A leucine on a strand of urease subunit beta, from the Pseudomonas syringae group, sits between a glutamate and an arginine in the sequence: a hydrophobic foothold flanked by opposite charges. The binder facing it is a 116-residue nanobody. All structures and binding effects described here are computed, not measured.

Target sequence: MVTVHQPIRPGKLPLTVMPTPGEILSPDSDIQLNSGRPTATLRAINTGDRPVQIGSHYHFFEVNKALDFPRETAFGMHLDIPAGTAVRFEPGELREVQLVQFGGTGDIHGFSGLTNGNLHDPACKQTALERARAQHFKGA

Starting nanobody: QLQLVESGGGLVQAGGSLRLSCTASGSVYVMGWFRQGPGKEREFVAVIDWSSGTPYYVDSVKGRFTISRDNAKNTLYLQMNSLKSEDTAVYYCAASDRYYYMYRYWGKGTRVTVSS

The two are predicted to dock like this:
């Protein structure tokens, strides 16, 4: 099982050895799903007193308010890690993460309730930033 | 392996100040202070990104504690002002691994006791 202190490396999957179906044993080239979508790299720190776990498709802009990072940069983005996996930040842990923009229609609803709109709409982004600042989300 | 040596702990009255130091024997990337109070789990206090000098604090110490570093001496400091009884703890210096493990290296700790 993944240890609490072991970092997850964005953009890579564990190599799965299969009975050679050719190219699919090259996961990086076969599953570069974020090819052509905007990406970002940032450092985030958990300034809170409890662990924070963030799943692969959580809207990173809306993660726990105690995580301190350039929050605007994460608007419309999620962790660039294998689907269904997660990154855990222990209290005081400063980690570099890779982000990728959501695919599909760009509609983002729920999470911490900061967005509830479309990531391609500049007014939606501005409103989300104002909400994050009003609610004291760090790095907003 | 990287060695961390803390100093500066002691007994101080509430409202007082103390300065902790931690010297690292080699290259560091992120360094910080954690503390463990009586009957409590170890908790984050402050960390600094060594290359940028950017500090981060737990909310309960913000405005009272200042973390800093001296690159030339490879030394981390924690200036603790306006100390409260709840700041009583063993304070540990910690440093990150470059590649895989956050806060892999730990000092032995230095005790801070804040009396009323």
């Amino acid at each position: 099982m993944v240890t609490v202190h072991q970092p997850i490396r964005p953009g890579k999957l564990p190599l799965t050895v299969m009975p050679t179906p050719g190219e699919i044993l090259s996961p990086d080239s076969d599953i570069q799903l974020n090819s052509g979508r905007p990406t970002a790299t940032l450092r985030a720190i958990n300034t809170g007193d409890r662990p924070v776990q963030i799943g692969s498709h959580y809207h990173f802009f809306e993660v726990n308010k105690a995580l301190d990072f350039p929050r605007e940069t994460a608007f419309g983005m999620h962790l660039d890690i294998p689907a269904g996996t997660a990154v855990r930040f222990e209290p005081g842990e400063l980690r570099e993460v890779q982000l990728v923009q959501f695919g599909g229609t760009g509609d983002i609803h729920g999470f911490s309730g900061l967005t509830n709109g479309n990531l391609h709409d500049p007014a939606c982004k501005q409103t989300a930033l104002e909400r994050a600042r009003a609610q004291h989300f760090k790095g907003a | 392996q990287l060695q961390l040596v803390e100093s500066g702990g002691g007994l101080v009255q509430a409202g007082g100040s103390l300065r902790l130091s931690c010297t690292a024997s080699g290259s560091v990337y992120v360094m910080g202070w954690f503390r463990q109070g009586p009957g409590k789990e170890r908790e984050f206090v402050a960390v600094i990104d060594w290359s940028s000098g950017t500090p981060y604090y737990v909310d309960s110490v913000k405005g009272r504690f200042t973390i800093s570093r001296d690159n030339a001496k490879n030394t981390l400091y924690l200036q603790m002002n306006s100390l409260k009884s709840e700041d009583t703890a063993v304070y540990y210096c910690a440093a990150s691994d470059r590649y895989y493990y956050m806060y892999r290296y730990w000092g032995k700790g230095t005790r801070v006791t804040v009396s009323s």

Numbering runs sequentially along each chain, not by an antibody scheme. The leucine, target Leu94, initially meets binder Val30 and Asp49, and Asp49 also forms a salt bridge with target Arg43. Binder Phe44 covers target Thr47, Pro91 and Gly92, while binder Tyr56 and Tyr103 add further aromatic contacts. Target Lys138 pairs with binder Asp59 but lies near the like charge of binder Lys62.

The first candidate carries p.Tyr103Val. Binder Tyr103 rests against target Gly92 and hydrogen-bonds to its backbone. Predicted affinity is diminished versus the starting design, which remains the current lead. The variant cannot be placed reliably, but valine plausibly lacks both the reach and the hydroxyl needed here.

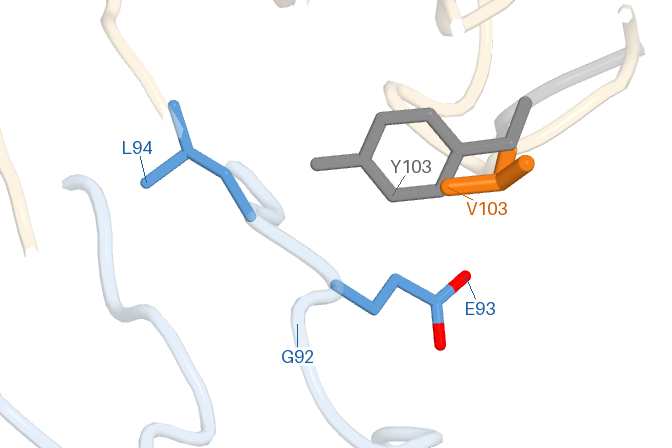
The p.Tyr103Val replacement beside target Gly92, Glu93 and Leu94, with the old side chain gray, the new one orange and target residues blue. Only one of the repeated predictions is pictured each time, with dashes for its possible hydrogen bonds; the discussion ignores those that don't recur across predictions.

The replacement p.Tyr56Phe removes the hydroxyl from a ring lying against target Ile45 and Asp68. Due to this change, the modelled interaction is undermined. Phenylalanine keeps both neighbours and also reaches target Leu94, so the contacts do not explain the loss; the hydroxyl may suit these partly polar surroundings.

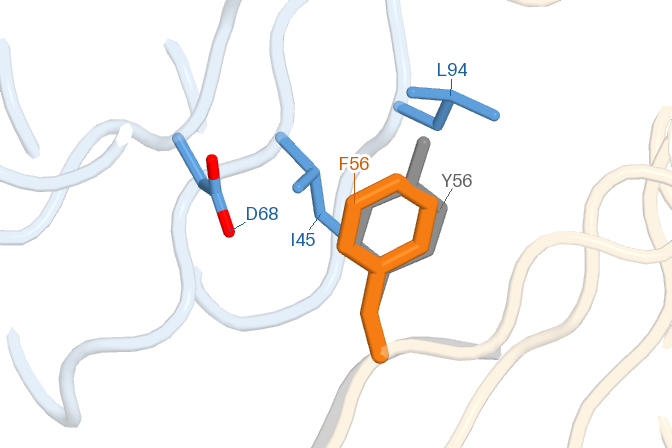
The p.Tyr56Phe replacement with target Ile45, Asp68 and Leu94.

At the same position, p.Tyr56Asp exchanges the ring touching target Ile45 and Asp68 for a short acid. The model says this greatly weakens the interface. No dependable pose emerges. Losing the aromatic cover over Ile45 is a likely cause, perhaps compounded by repulsion from Asp68.

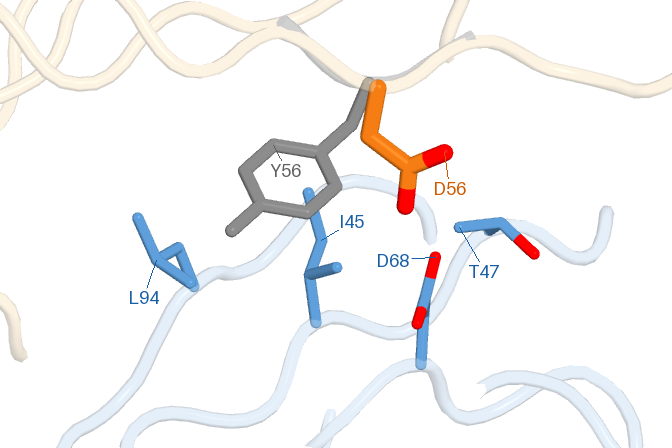
The p.Tyr56Asp variant laid onto the earlier pose, with target Ile45, Thr47, Asp68 and Leu94.

In p.Asp49Ile, a hydrophobic side chain replaces the acid that pairs with target Arg43 and touches Leu94. When it is introduced, the predicted complex is far weaker. Its geometry is uncertain, but isoleucine cannot form the salt bridge, and any hydrophobic benefit apparently fails to compensate.

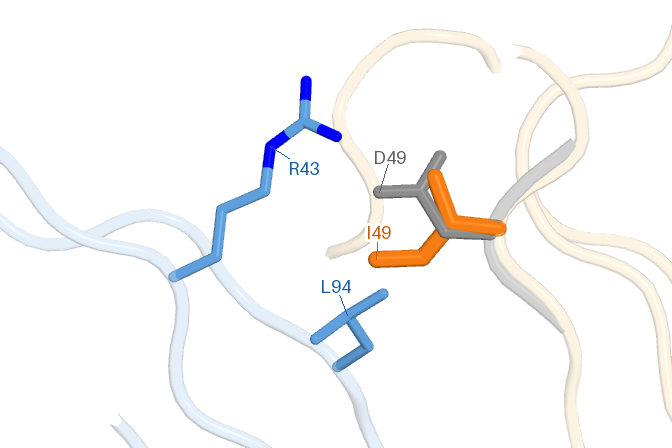
The p.Asp49Ile variant laid onto the earlier pose, with target Arg43 and Leu94.

The next candidate, p.Ser96Arg, alters a binder serine that has no steady contact with the target. Computed affinity turns out higher, and this becomes the current lead. Arg96 hydrogen-bonds to the backbone of target Leu94, the pose shifts, and binder Tyr101 settles against target Glu93. Arginine's length probably carries a hydrogen-bond donor across a gap that serine cannot span.

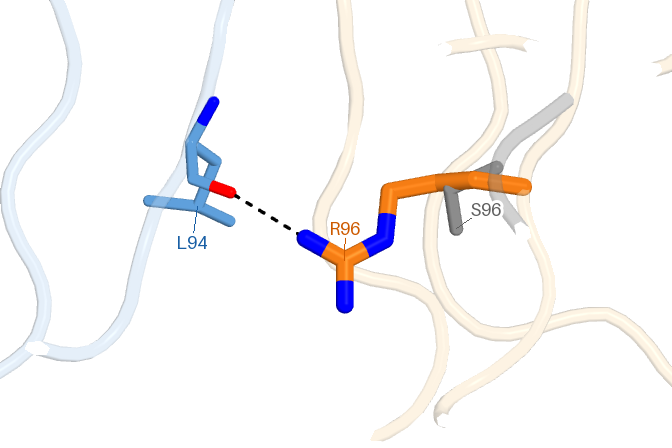
The p.Ser96Arg replacement with target Leu94.

Binder Tyr101 now lies against target Glu93 and Arg95, and p.Tyr101Arg gives that position a positive charge. From what the model says, this likely diminishes binding severely. The arginine keeps both contacts and forms a salt bridge with Glu93, while binder Tyr29 gains a hydrogen bond to target Arg43. However, the new charge sits close to Arg95, and that repulsion, with the loss of the ring, may outweigh the gains.

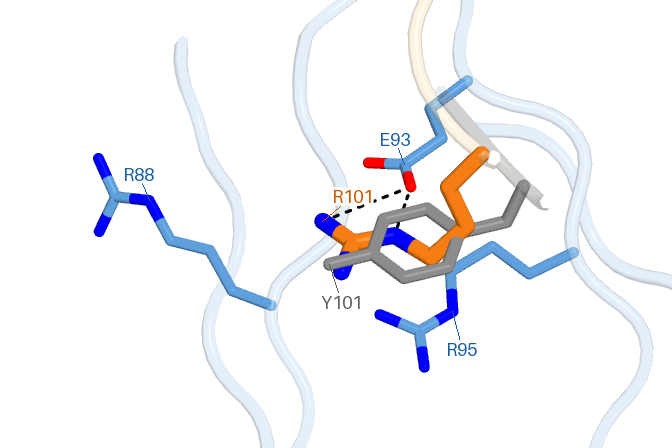
The p.Tyr101Arg replacement with target Arg88, Glu93 and Arg95.

With p.Tyr56Met, a flexible chain replaces the ring that, in the current lead, leans on target Ile45. Predicted affinity is greatly diminished. The model finds no convincing arrangement, and the result suggests that hydrophobicity alone cannot substitute for tyrosine's flat, rigid shape and polar tip.

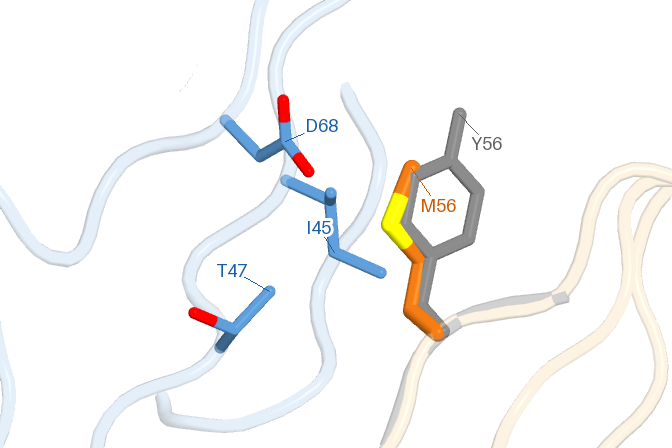
The p.Tyr56Met variant laid onto the earlier pose, with target Ile45, Thr47 and Asp68.

The replacement p.Met102Gln puts an amide where the binder's methionine only grazes target Glu93. With it, the modelled interaction is reinforced, and the current lead now carries Gln102 alongside Arg96. Glutamine touches Glu93 just as lightly, and binder Asp49 loses its contact with target Leu94, so the contacts offer no clear explanation. A polar side chain may simply be more comfortable beside a charged surface.

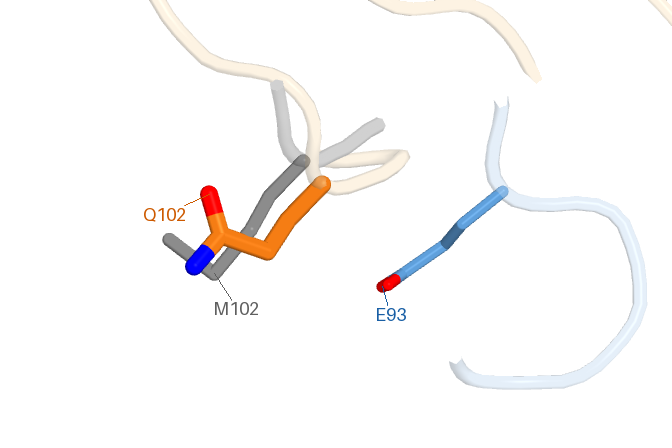
The p.Met102Gln replacement with target Glu93.

Binder Val30 by now only brushes target Leu94, and p.Val30Leu lengthens it by one carbon. The model says this strengthens the interface, and the replacement is carried forward. Leu30 nestles against Leu94, and binder Tyr29 gains a hydrogen bond to target Arg43. The extra reach probably closes a gap between two hydrophobic surfaces.

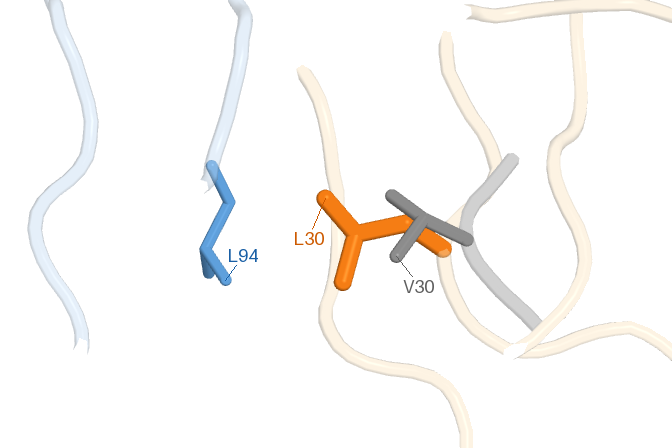
The p.Val30Leu replacement with target Leu94.

In p.Arg96Ile, a branched hydrocarbon replaces the arginine bonded to the backbone of target Leu94. When it is introduced, the complex is expected to be much weaker. Isoleucine scarcely reaches Leu94, and binder Tyr101 loses contact with target Glu93. Like the original serine, it seems unable to deliver a hydrogen bond that far.

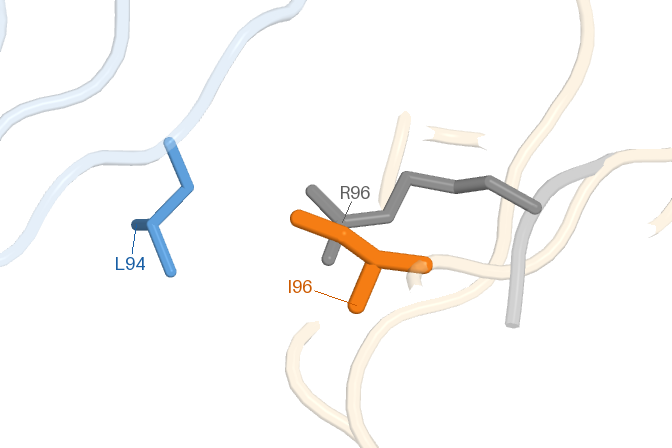
The p.Arg96Ile replacement with target Leu94.

The candidate p.Asp49Ser keeps the binder's partner for target Arg43 small and polar but removes its charge. Predicted affinity turns out far lower. No trustworthy pose results. Since serine and isoleucine both fare badly, the salt bridge is probably what matters here.

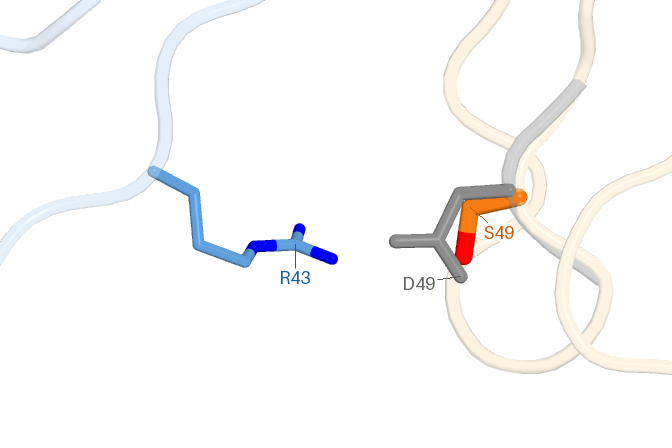
The p.Asp49Ser variant laid onto the earlier pose, with target Arg43.

In the current lead, binder Tyr56 contacts target Ile45 and Thr47, and p.Tyr56Glu substitutes a flexible acid. From what the model says, binding likely falls steeply. The variant's placement is unresolved. Although longer than aspartate, glutamate appears similarly ill suited to covering a hydrophobic side chain.

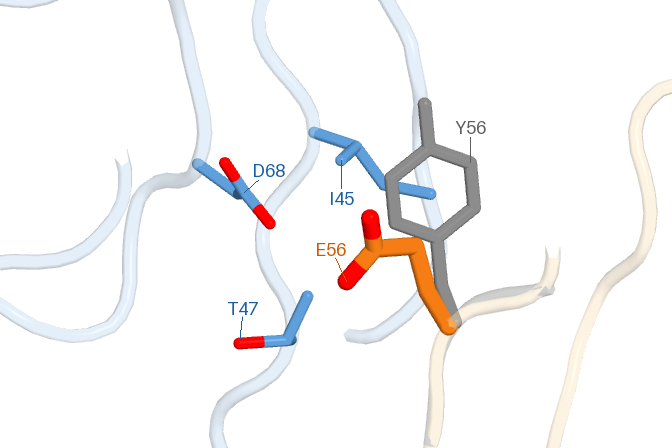
The p.Tyr56Glu variant laid onto the earlier pose, with target Ile45, Thr47 and Asp68.

With p.Leu30Thr, the binder side chain pressed against target Leu94 becomes shorter and more polar. Computed affinity is sharply diminished versus the current lead. Threonine makes only glancing contact, the pose shifts, and binder Tyr29 loses its hydrogen bond to target Arg43. Binder Asp49 and Tyr56 now meet Leu94, apparently without compensating. Together with valine's showing, this suggests a need for nonpolar reach.

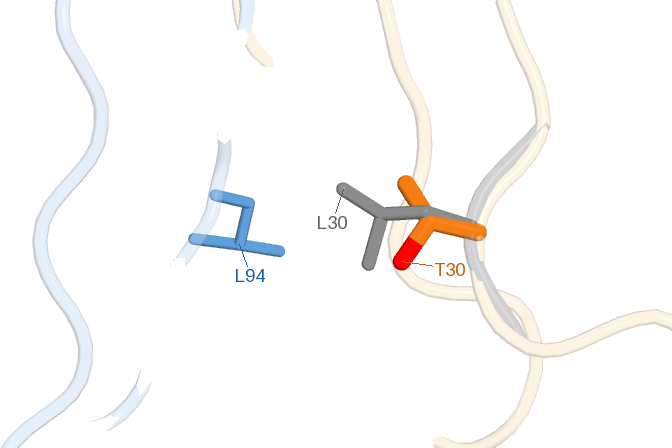
The p.Leu30Thr replacement with target Leu94, the old binder laid onto the new pose.

The replacement p.Tyr103Lys puts a long amine in place of the ring that covers target Gly92 and bonds to its backbone. Due to this change, the predicted interaction is badly undermined. The model settles on no reliable geometry. Lysine can donate hydrogen bonds, but like valine it lacks a flat face, which probably suits the exposed backbone of a glycine.

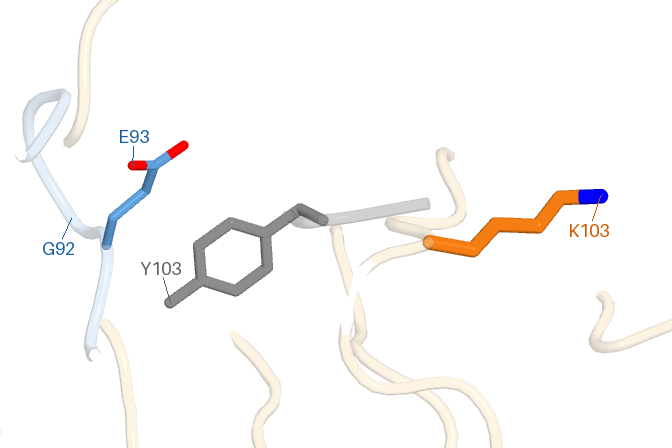
The p.Tyr103Lys variant laid onto the earlier pose, with target Gly92 and Glu93.

In p.Tyr101Glu, an acid replaces the ring spanning target Glu93 and Arg95. The model says this weakens the interface. Glutamate stays against Arg95 and forms a salt bridge with it, but gives up Glu93. Either charge at this binder position seems to suit only one of the two neighbours, whereas neutral tyrosine accommodates both.

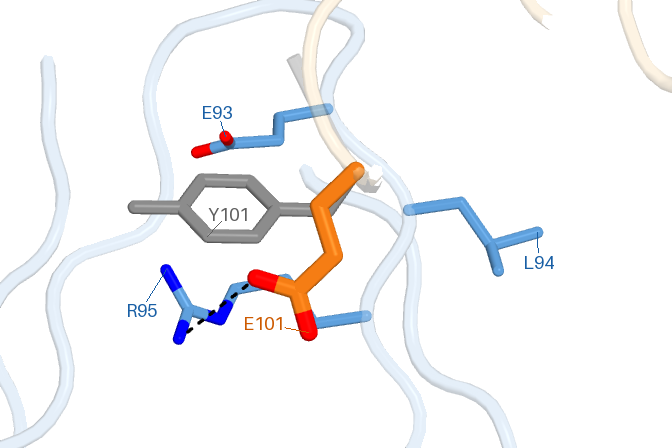
The p.Tyr101Glu replacement with target Glu93, Leu94 and Arg95.

The best design overall is p.Val30Leu/p.Ser96Arg/p.Met102Gln. It is predicted to bind far better than the starting nanobody, and its interface is modelled with confidence.

Final sequence: QLQLVESGGGLVQAGGSLRLSCTASGSVYLMGWFRQGPGKEREFVAVIDWSSGTPYYVDSVKGRFTISRDNAKNTLYLQMNSLKSEDTAVYYCAARDRYYYQYRYWGKGTRVTVSS

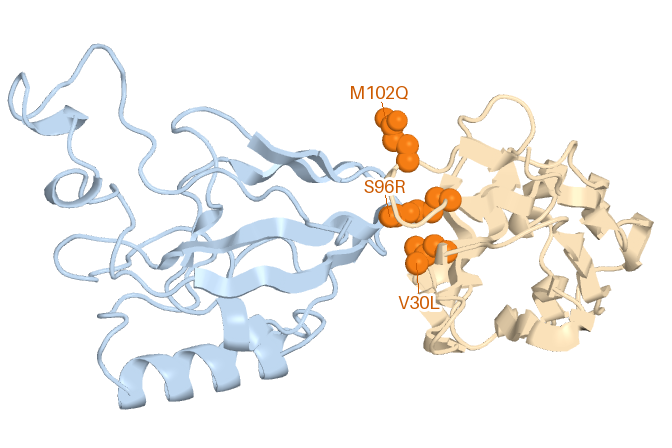
The whole final complex, with the target pale blue, the binder pale orange and the side chains that differ from the start as orange spheres.

For this target, the predictions favor a binder that engages Leu94 twice, with a leucine at binder position 30 for hydrophobic contact and an arginine at 96 for the backbone. They favor aspartate at 49 opposite target Arg43, which also bonds to binder Tyr29. Tyrosine is preferred at 56 over target Ile45 and Thr47, at 101 across target Glu93 and Arg95, and at 103 against target Gly92. Glutamine outranks methionine at 102 for unclear reasons. Binder Phe44 and Asp59 keep their loop contacts, though neither is tested by replacement.

The predictions argue against neutralizing binder position 49, shortening 30 or 96, and trading the three tested tyrosines for smaller, flexible or charged side chains, even when the trade brings a new salt bridge.